# Side-chain swaps in a minibinder against a Streptomyces phosphopantetheine-binding protein

The target was a phosphopantetheine-binding protein from an unclassified Streptomyces.

Target sequence: MVSSGNTVGGPTTEEMLRIIWQDVLEVPRVEYSDNFFDLGGHSVLLHTVREEMRTRMGADVPLTDLFTYPTIDAVAAHLRDQRGVSDGPVR

Starting binder sequence: SNEMKQKVKYLKRSIRDDIEYFERELEQAKNKDDLKAILELHEEVYDDYKEYIKLIAKDIEEEDLEEFKELLEKMKKVKKKIEEEIKKQ

A model of the two together, with the target as the first chain:
Amino acid sequence: MVSSGNTVGGPTTEEMLRIIWQDVLEVPRVEYSDNFFDLGGHSVLLHTVREEMRTRMGADVPLTDLFTYPTIDAVAAHLRDQRGVSDGPVR
Amino acid sequence: SNEMKQKVKYLKRSIRDDIEYFERELEQAKNKDDLKAILELHEEVYDDYKEYIKLIAKDIEEEDLEEFKELLEKMKKVKKKIEEEIKKQ
Repeated sequence: MVSSGNTVGGPTTEEMLRIIWQDVLEVPRVEYSDNFFDLGGHSVLLHTVREEMRTRMGADVPLTDLFTYPTIDAVAAHLRDQRGVSDGPVR
Repeated sequence: SNEMKQKVKYLKRSIRDDIEYFERELEQAKNKDDLKAILELHEEVYDDYKEYIKLIAKDIEEEDLEEFKELLEKMKKVKKKIEEEIKKQ
């Protein structure tokens, strides 16, 4: 069971996003300030990223958010902001 | 703004890459189930682009908006090719 993400010693939001982006983009290393589209990303790949975020992080965001926030740092900040405004499940 | 100009640049590239992606997938499709999966993804991708372009439309130059419309028409042409191939199966 993937709960709303409060595991001791588990990866941070940024660490999970990095794993997902590296897997989807098939690159060995993504820095948190790298722009998804500079790394060769495009919307078909964002659909995979969104699904991975749902299944591995319990985060469900519209694709327009991933266009708006194209770096790991920006996505992570956005997810935390949603949690602070709503009771979303993002950790 | 410079941030919006960069977003426009990336969005145009993303649409072009997706057009190429779908053209390649259509060429490589081996059966009707492949084609239906390709069509479903295309519809989602197209709707997402329409939604995002609408969201930013007031903040971009008219010339860029026209180019987005042209790119979306190219996406629709690829969709029609996929639909035609499904009918042949």

All structures and outcomes were predicted by computation, and none was measured experimentally.

## 1. Leu41Tyr

Leu41, in the binder's second helix, rested against target Val44 and His47. For Leu41Tyr, the predicted effect on binding was strongly unfavorable. The variant could not be placed reliably on the target, so its contacts were unknown. The larger ring may not have fitted.

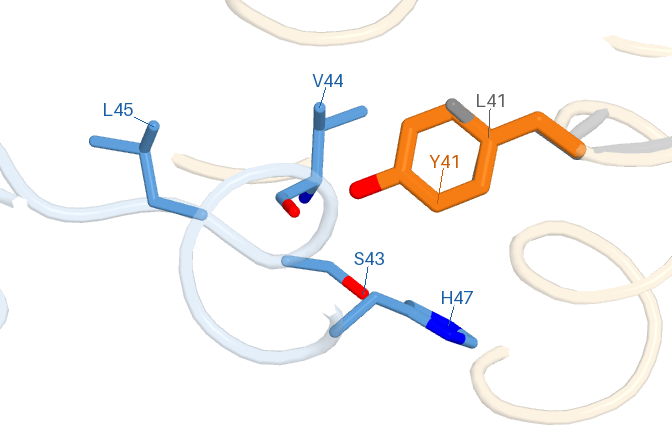
Leu41Tyr overlaid on the starting pose near target Ser43, Val44, Leu45 and His47, with the old side chain gray, the new one orange and target residues blue. Throughout, dashed lines are the polar contacts of just the one model drawn; the text follows the consensus of the predictions, so the two can differ.

## 2. Lys7His

Lys7, in the binder's first helix, only grazed target Thr68. The model suggested that Lys7His left affinity higher than before. His7 hydrogen-bonded to the backbone of target Phe67, and binder Tyr49 gained a bond to that of target Ser43. The compact ring probably positioned a polar group better than flexible lysine had. This variant became the running best.

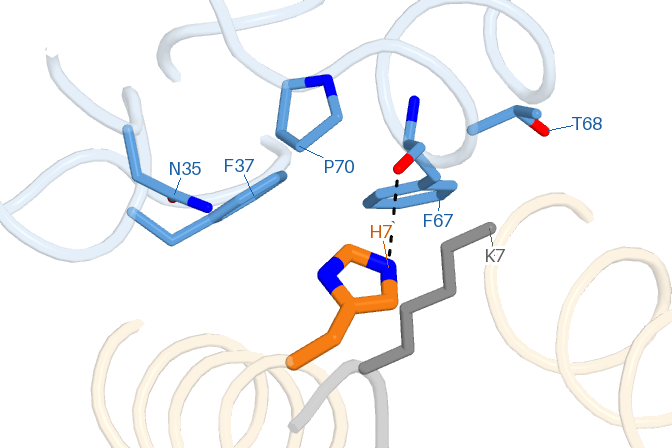
Lys7His with target Asn35, Phe37, Phe67, Thr68 and Pro70.

## 3. Asp48Glu

Asp48, in the second helix, hydrogen-bonded to target His47 and lay against target Leu63. Asp48Glu was expected to weaken binding greatly. Glu48 still met Leu63 but lost the His47 bond. As the charge was unchanged, the extra methylene probably carried the carboxylate out of position.

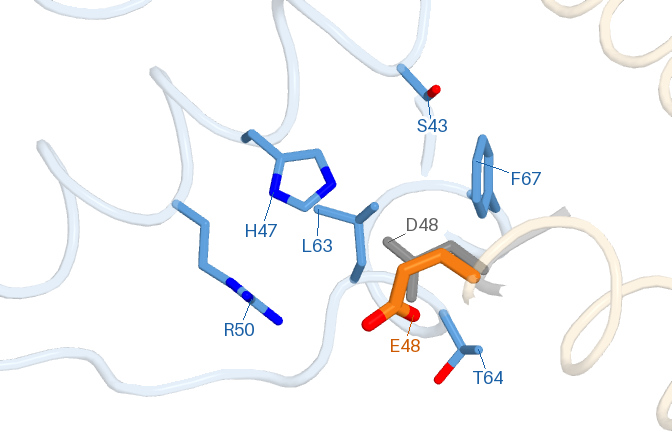
Asp48Glu with target His47, Leu63 and nearby residues.

## 4. Asp18Gly

Asp18, in the first helix, nestled against target His42, Ser43 and Val44, hydrogen-bonding to the histidine and the Ser43 and Val44 backbone. Swapping in glycine gave a much weaker predicted binder. Gly18 made no lasting target contact, so the swap apparently removed a polar anchor and may also have loosened the helix.

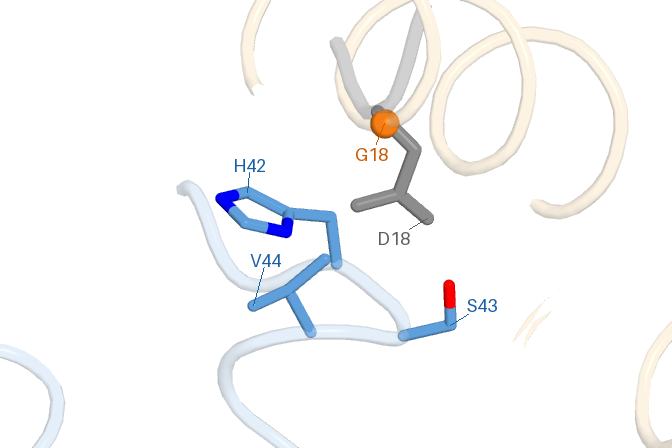
Asp18Gly with target His42, Ser43 and Val44.

## 5. Arg13Thr

In the running best, first-helix Arg13 only brushed target Phe37, Asp38 and Gly40. Arg13Thr weakened predicted binding. Thr13 had no stable contact with the target. Such light contacts explained little, although a positive charge near Asp38 may have helped.

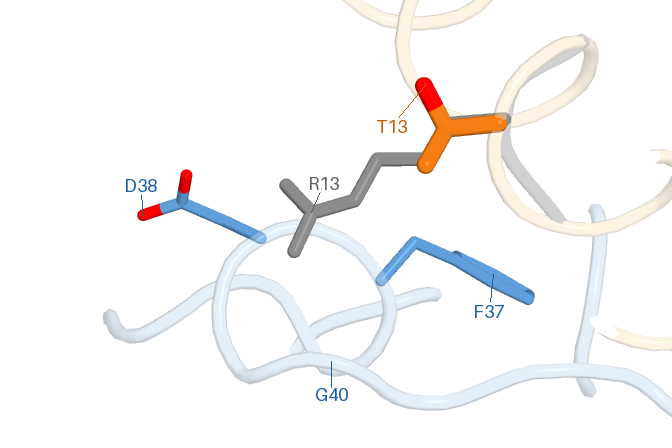
Arg13Thr with target Phe37, Asp38 and Gly40.

## 6. Tyr52Leu

Tyr52, in the second helix, lay against target Thr64 and Phe67. With Tyr52Leu, computed affinity fell sharply. Leu52 reached the same residues, but binder Asp18 and Tyr49 lost their bonds to the target's Ser43 backbone. The broad aromatic ring may have seated the binder in a way leucine could not.

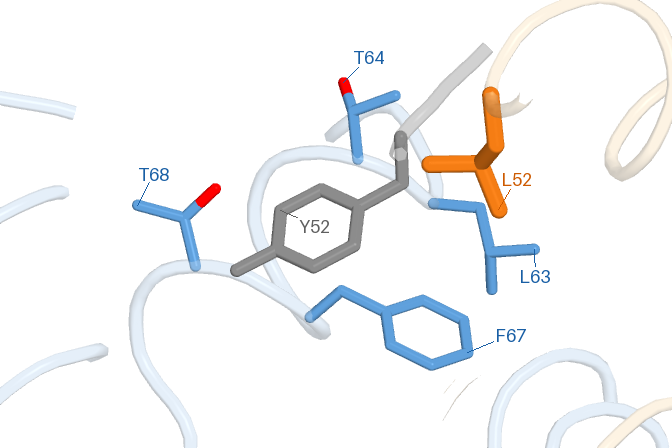
Tyr52Leu with target Leu63, Thr64, Phe67 and Thr68.

## 7. Asp18Ser

Binder Asp18 held its hydrogen bonds to target His42 and the Ser43 and Val44 backbone. Asp18Ser was evaluated, and the prediction was strongly unfavorable. Ser18 merely skimmed His42 and Ser43. A short, neutral hydroxyl seemed a poor substitute for the carboxylate.

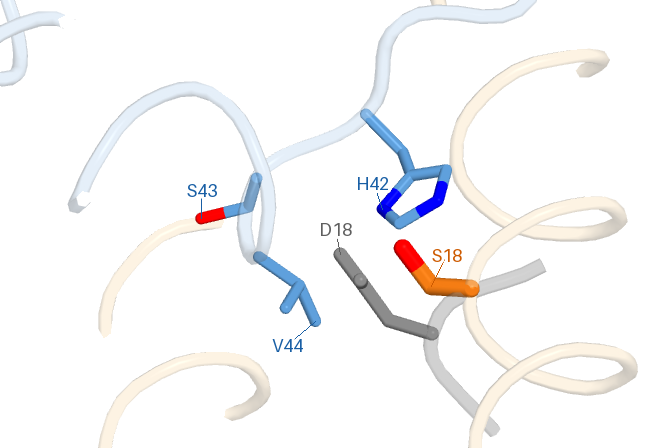
Asp18Ser with target His42, Ser43 and Val44.

## 8. Asp17Leu

Asp17, in the first helix, leaned on target His42. The model put affinity higher with Asp17Leu. Leu17 kept that contact, while binder Arg13 gained a hydrogen bond to the backbone of target Asp38 and binder Val45 met target Ser43. A nonpolar side chain probably covered the histidine ring without the cost of stripping water from a charge. The swap joined Lys7His in the running best.

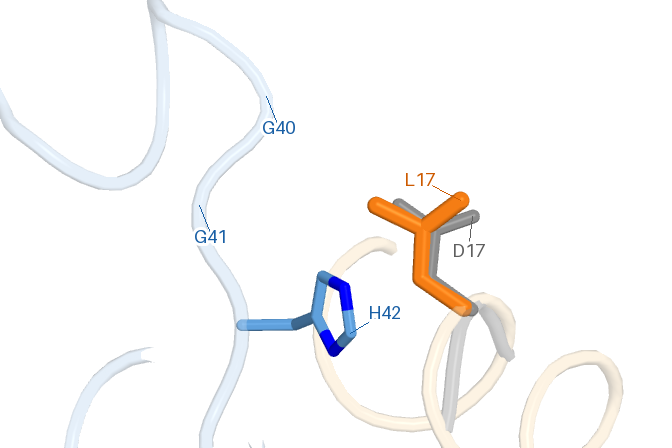
Asp17Leu with target Gly40, Gly41 and His42.

## 9. Asp48Gln

Binder Asp48 was bonded to target His47 and touched target Leu63. Asp48Gln was expected to weaken binding. Gln48 formed hydrogen bonds to the backbone of target Leu63 and Thr64 but, like glutamate, gave up His47. The new bonds apparently did not make up for the short aspartate's fit.

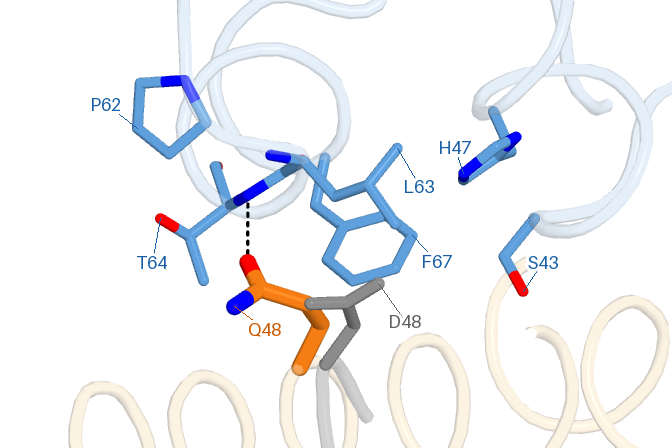
Asp48Gln with target His47, Leu63, Thr64 and nearby residues.

## 10. Tyr49Glu

Tyr49, in the second helix, contacted target Ser43 and Phe67 and hydrogen-bonded to the Ser43 backbone. Swapping in glutamate left a weaker predicted binder. Glu49 had only a glancing contact with Ser43. The loss of packing, or a charge in a partly nonpolar site, could have been responsible.

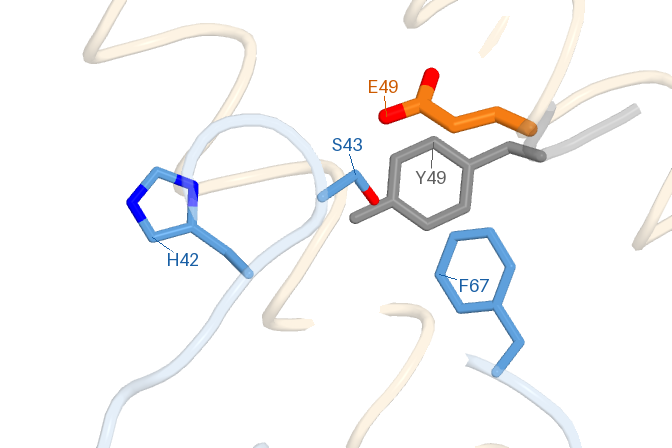
Tyr49Glu with target His42, Ser43 and Phe67.

## 11. Tyr52Lys

Binder Tyr52 by now covered target Thr64, Phe67 and Thr68. Tyr52Lys greatly weakened modelled binding. Lys52 retained only Phe67, and binder His7 lost its bond to that residue's backbone. Together with the leucine result, this suggested that the patch preferred a broad ring.

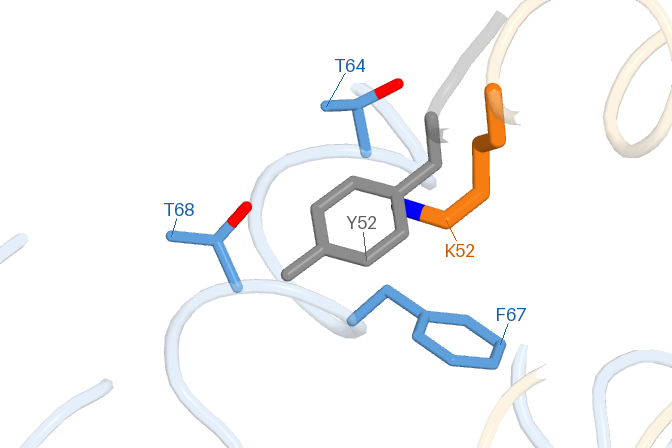
Tyr52Lys with target Thr64, Phe67 and Thr68.

## 12. Tyr49Ile

Binder Tyr49 bridged target Ser43 and Phe67. With Tyr49Ile, predicted affinity held about steady, and the running best kept tyrosine. Ile49 packed against Ser43 without the hydrogen bond or the Phe67 contact. Glutamate had lost these too, so uncharged bulk against Ser43 probably mattered more than either.

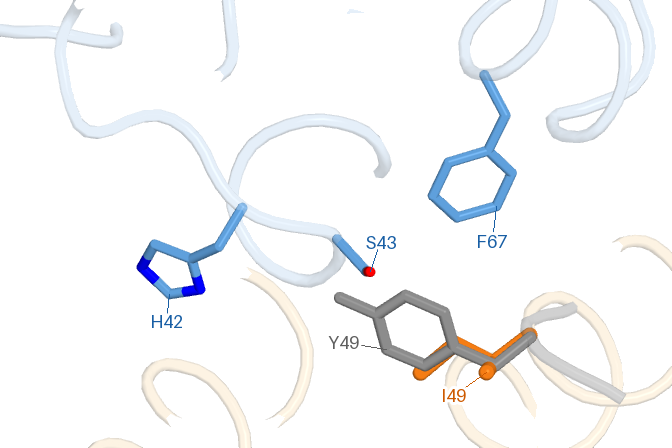
Tyr49Ile with target His42, Ser43 and Phe67.

## 13. Tyr10Arg

Tyr10, in the first helix, lay across target loop residue Asn35 and helical Phe37 and Asp38, hydrogen-bonding to Asp38. For Tyr10Arg, the computed call was favorable. Arg10 preserved the packing and formed a salt bridge with Asp38, probably adding charge attraction without sacrificing coverage. The swap was carried into the running best.

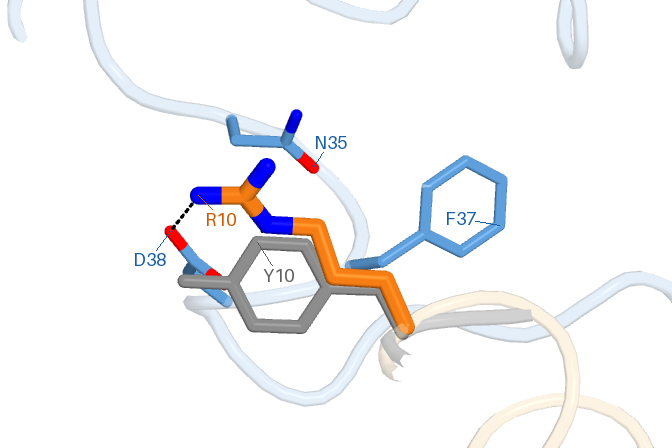
Tyr10Arg with target Asn35, Phe37 and Asp38.

## 14. Arg10Ile

Binder Arg10 spanned target Asn35, Phe37 and Asp38 and paired with the aspartate's charge. The model suggested that Arg10Ile left affinity far lower. Ile10 reached only Phe37. Binder Arg13 took up a salt bridge to Asp38 without rescuing the design, so reach and polar bonding from position 10 itself seemed important.

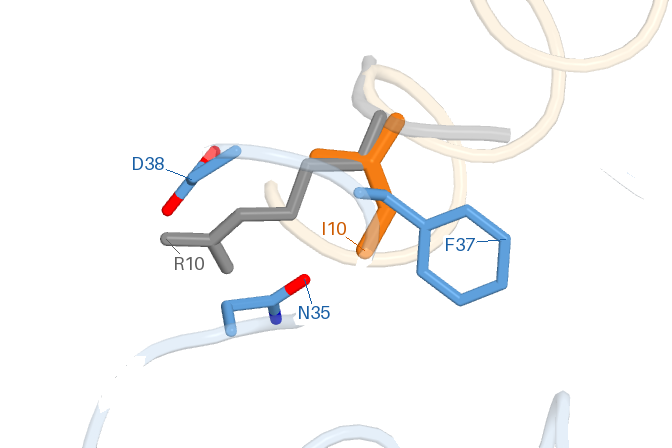
Arg10Ile with target Asn35, Phe37 and Asp38.

## 15. Asp18Asn

Binder Asp18 remained bonded to target His42 and the Ser43 and Val44 backbone. Asp18Asn was expected to weaken binding severely. Asn18 kept those bonds, though it no longer packed against Ser43, so the contacts did not explain the size of the drop. Negative charge, which suits the backbone NH groups at the start of a helix, was the likely missing feature and was also absent in glycine and serine.

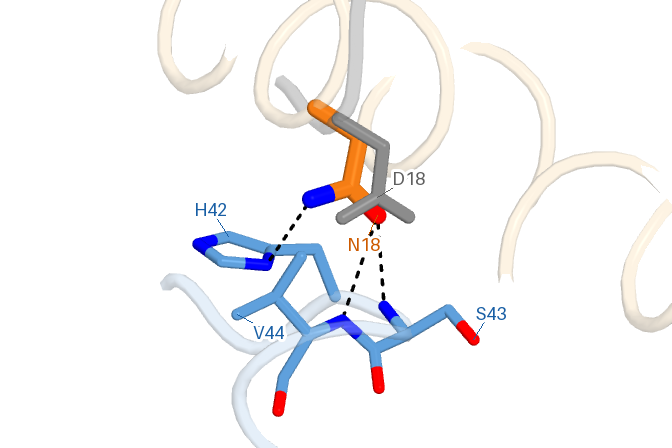
Asp18Asn with target His42, Ser43 and Val44.

## 16. Ser14Leu

Ser14, in the first helix, sat against target Phe37 and His42 and hydrogen-bonded to the backbone of target Ser43. Swapping in leucine produced a far weaker predicted binder. Leu14 kept the packing but not the bond, and binder Leu17 and Asp18 no longer packed against His42. The larger side chain probably wedged the surfaces apart.

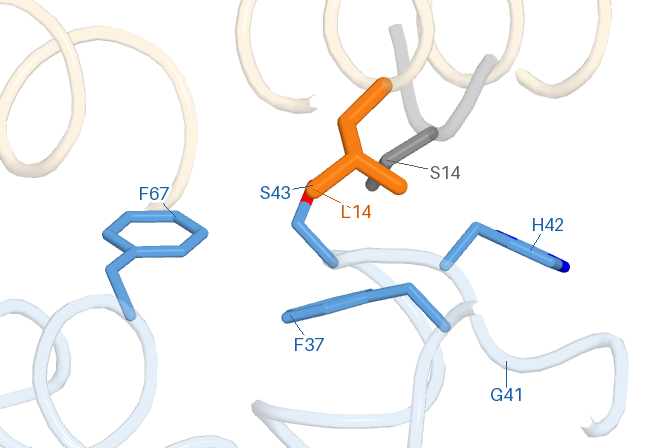
Ser14Leu with target Phe37, His42, Ser43 and nearby residues.

## 17. Phe22Ala

Phe22, in the first helix, touched target Val44. Phe22Ala had little effect on predicted binding and was not kept. Ala22 made no steady target contact, but binder Tyr21 and Leu41 also covered Val44, which may have made the ring dispensable. Binder Ser14 lost its bond to the target's Ser43 backbone here too, suggesting that bulk had been the larger problem with Ser14Leu.

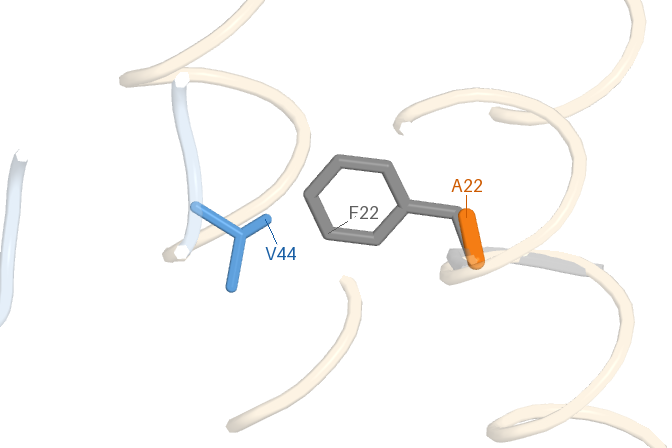
Phe22Ala with target Val44.

## 18. Leu17Ile

Binder Leu17 rested on target His42. With Leu17Ile, modelled affinity stayed about level, and leucine was retained. Ile17 made the same contact, suggesting that nonpolar character mattered more than branching.

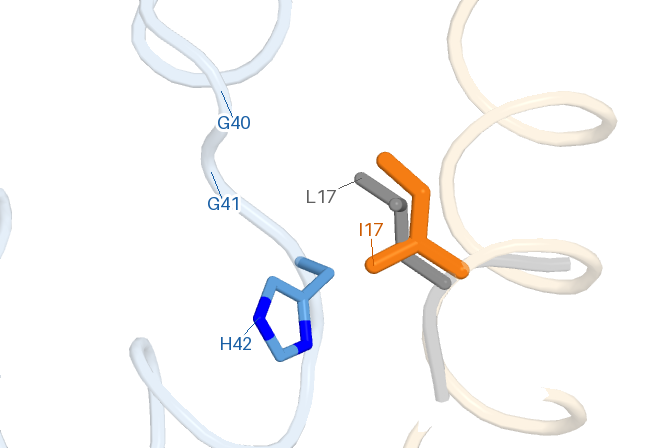
Leu17Ile with target Gly40, Gly41 and His42.

## Final design and target preferences

The best design overall was Lys7His+Tyr10Arg+Asp17Leu. It had a confidently modelled interface and was predicted to bind far better than the starting design.

Final binder sequence: SNEMKQHVKRLKRSIRLDIEYFERELEQAKNKDDLKAILELHEEVYDDYKEYIKLIAKDIEEEDLEEFKELLEKMKKVKKKIEEEIKKQ

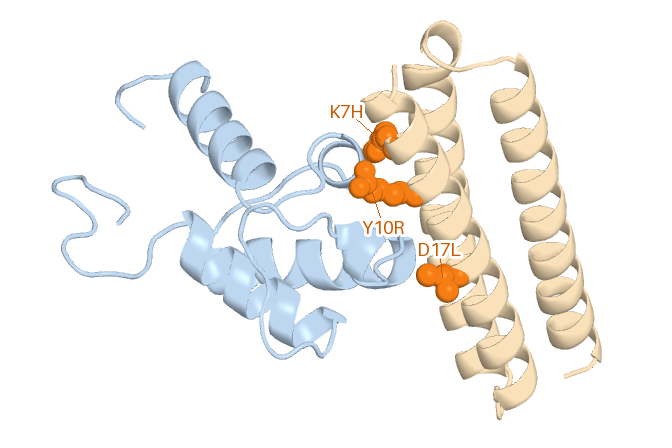
The final complex, with the target pale blue, the binder pale orange and the side chains that differ from the start as orange spheres.

On the binder's first helix, the predictions favored aspartate at position 18, bonded to target His42 and the Ser43 and Val44 backbone; even asparagine fell far short. Around it, they favored a small serine at 14, leucine or isoleucine at 17 against target His42, and arginine at 10 to span target Asn35, Phe37 and Asp38. Arginine was preferred to threonine at 13. Histidine was preferred to lysine at 7, although its bond to target Phe67 was not evident in the final model.

On the second helix, the predictions favored a short aspartate at 48 for target His47 and tyrosine at 52 over target Thr64, Phe67 and Thr68. Position 49 accepted tyrosine or isoleucine against target Ser43, while first-helix position 22 tolerated alanine.

The changes to avoid, according to the predictions, were added bulk at binder positions 14 and 41, a longer side chain at 48, loss of the charge at 18, a short nonpolar residue at 10, an acid at 49 and loss of the ring at 52.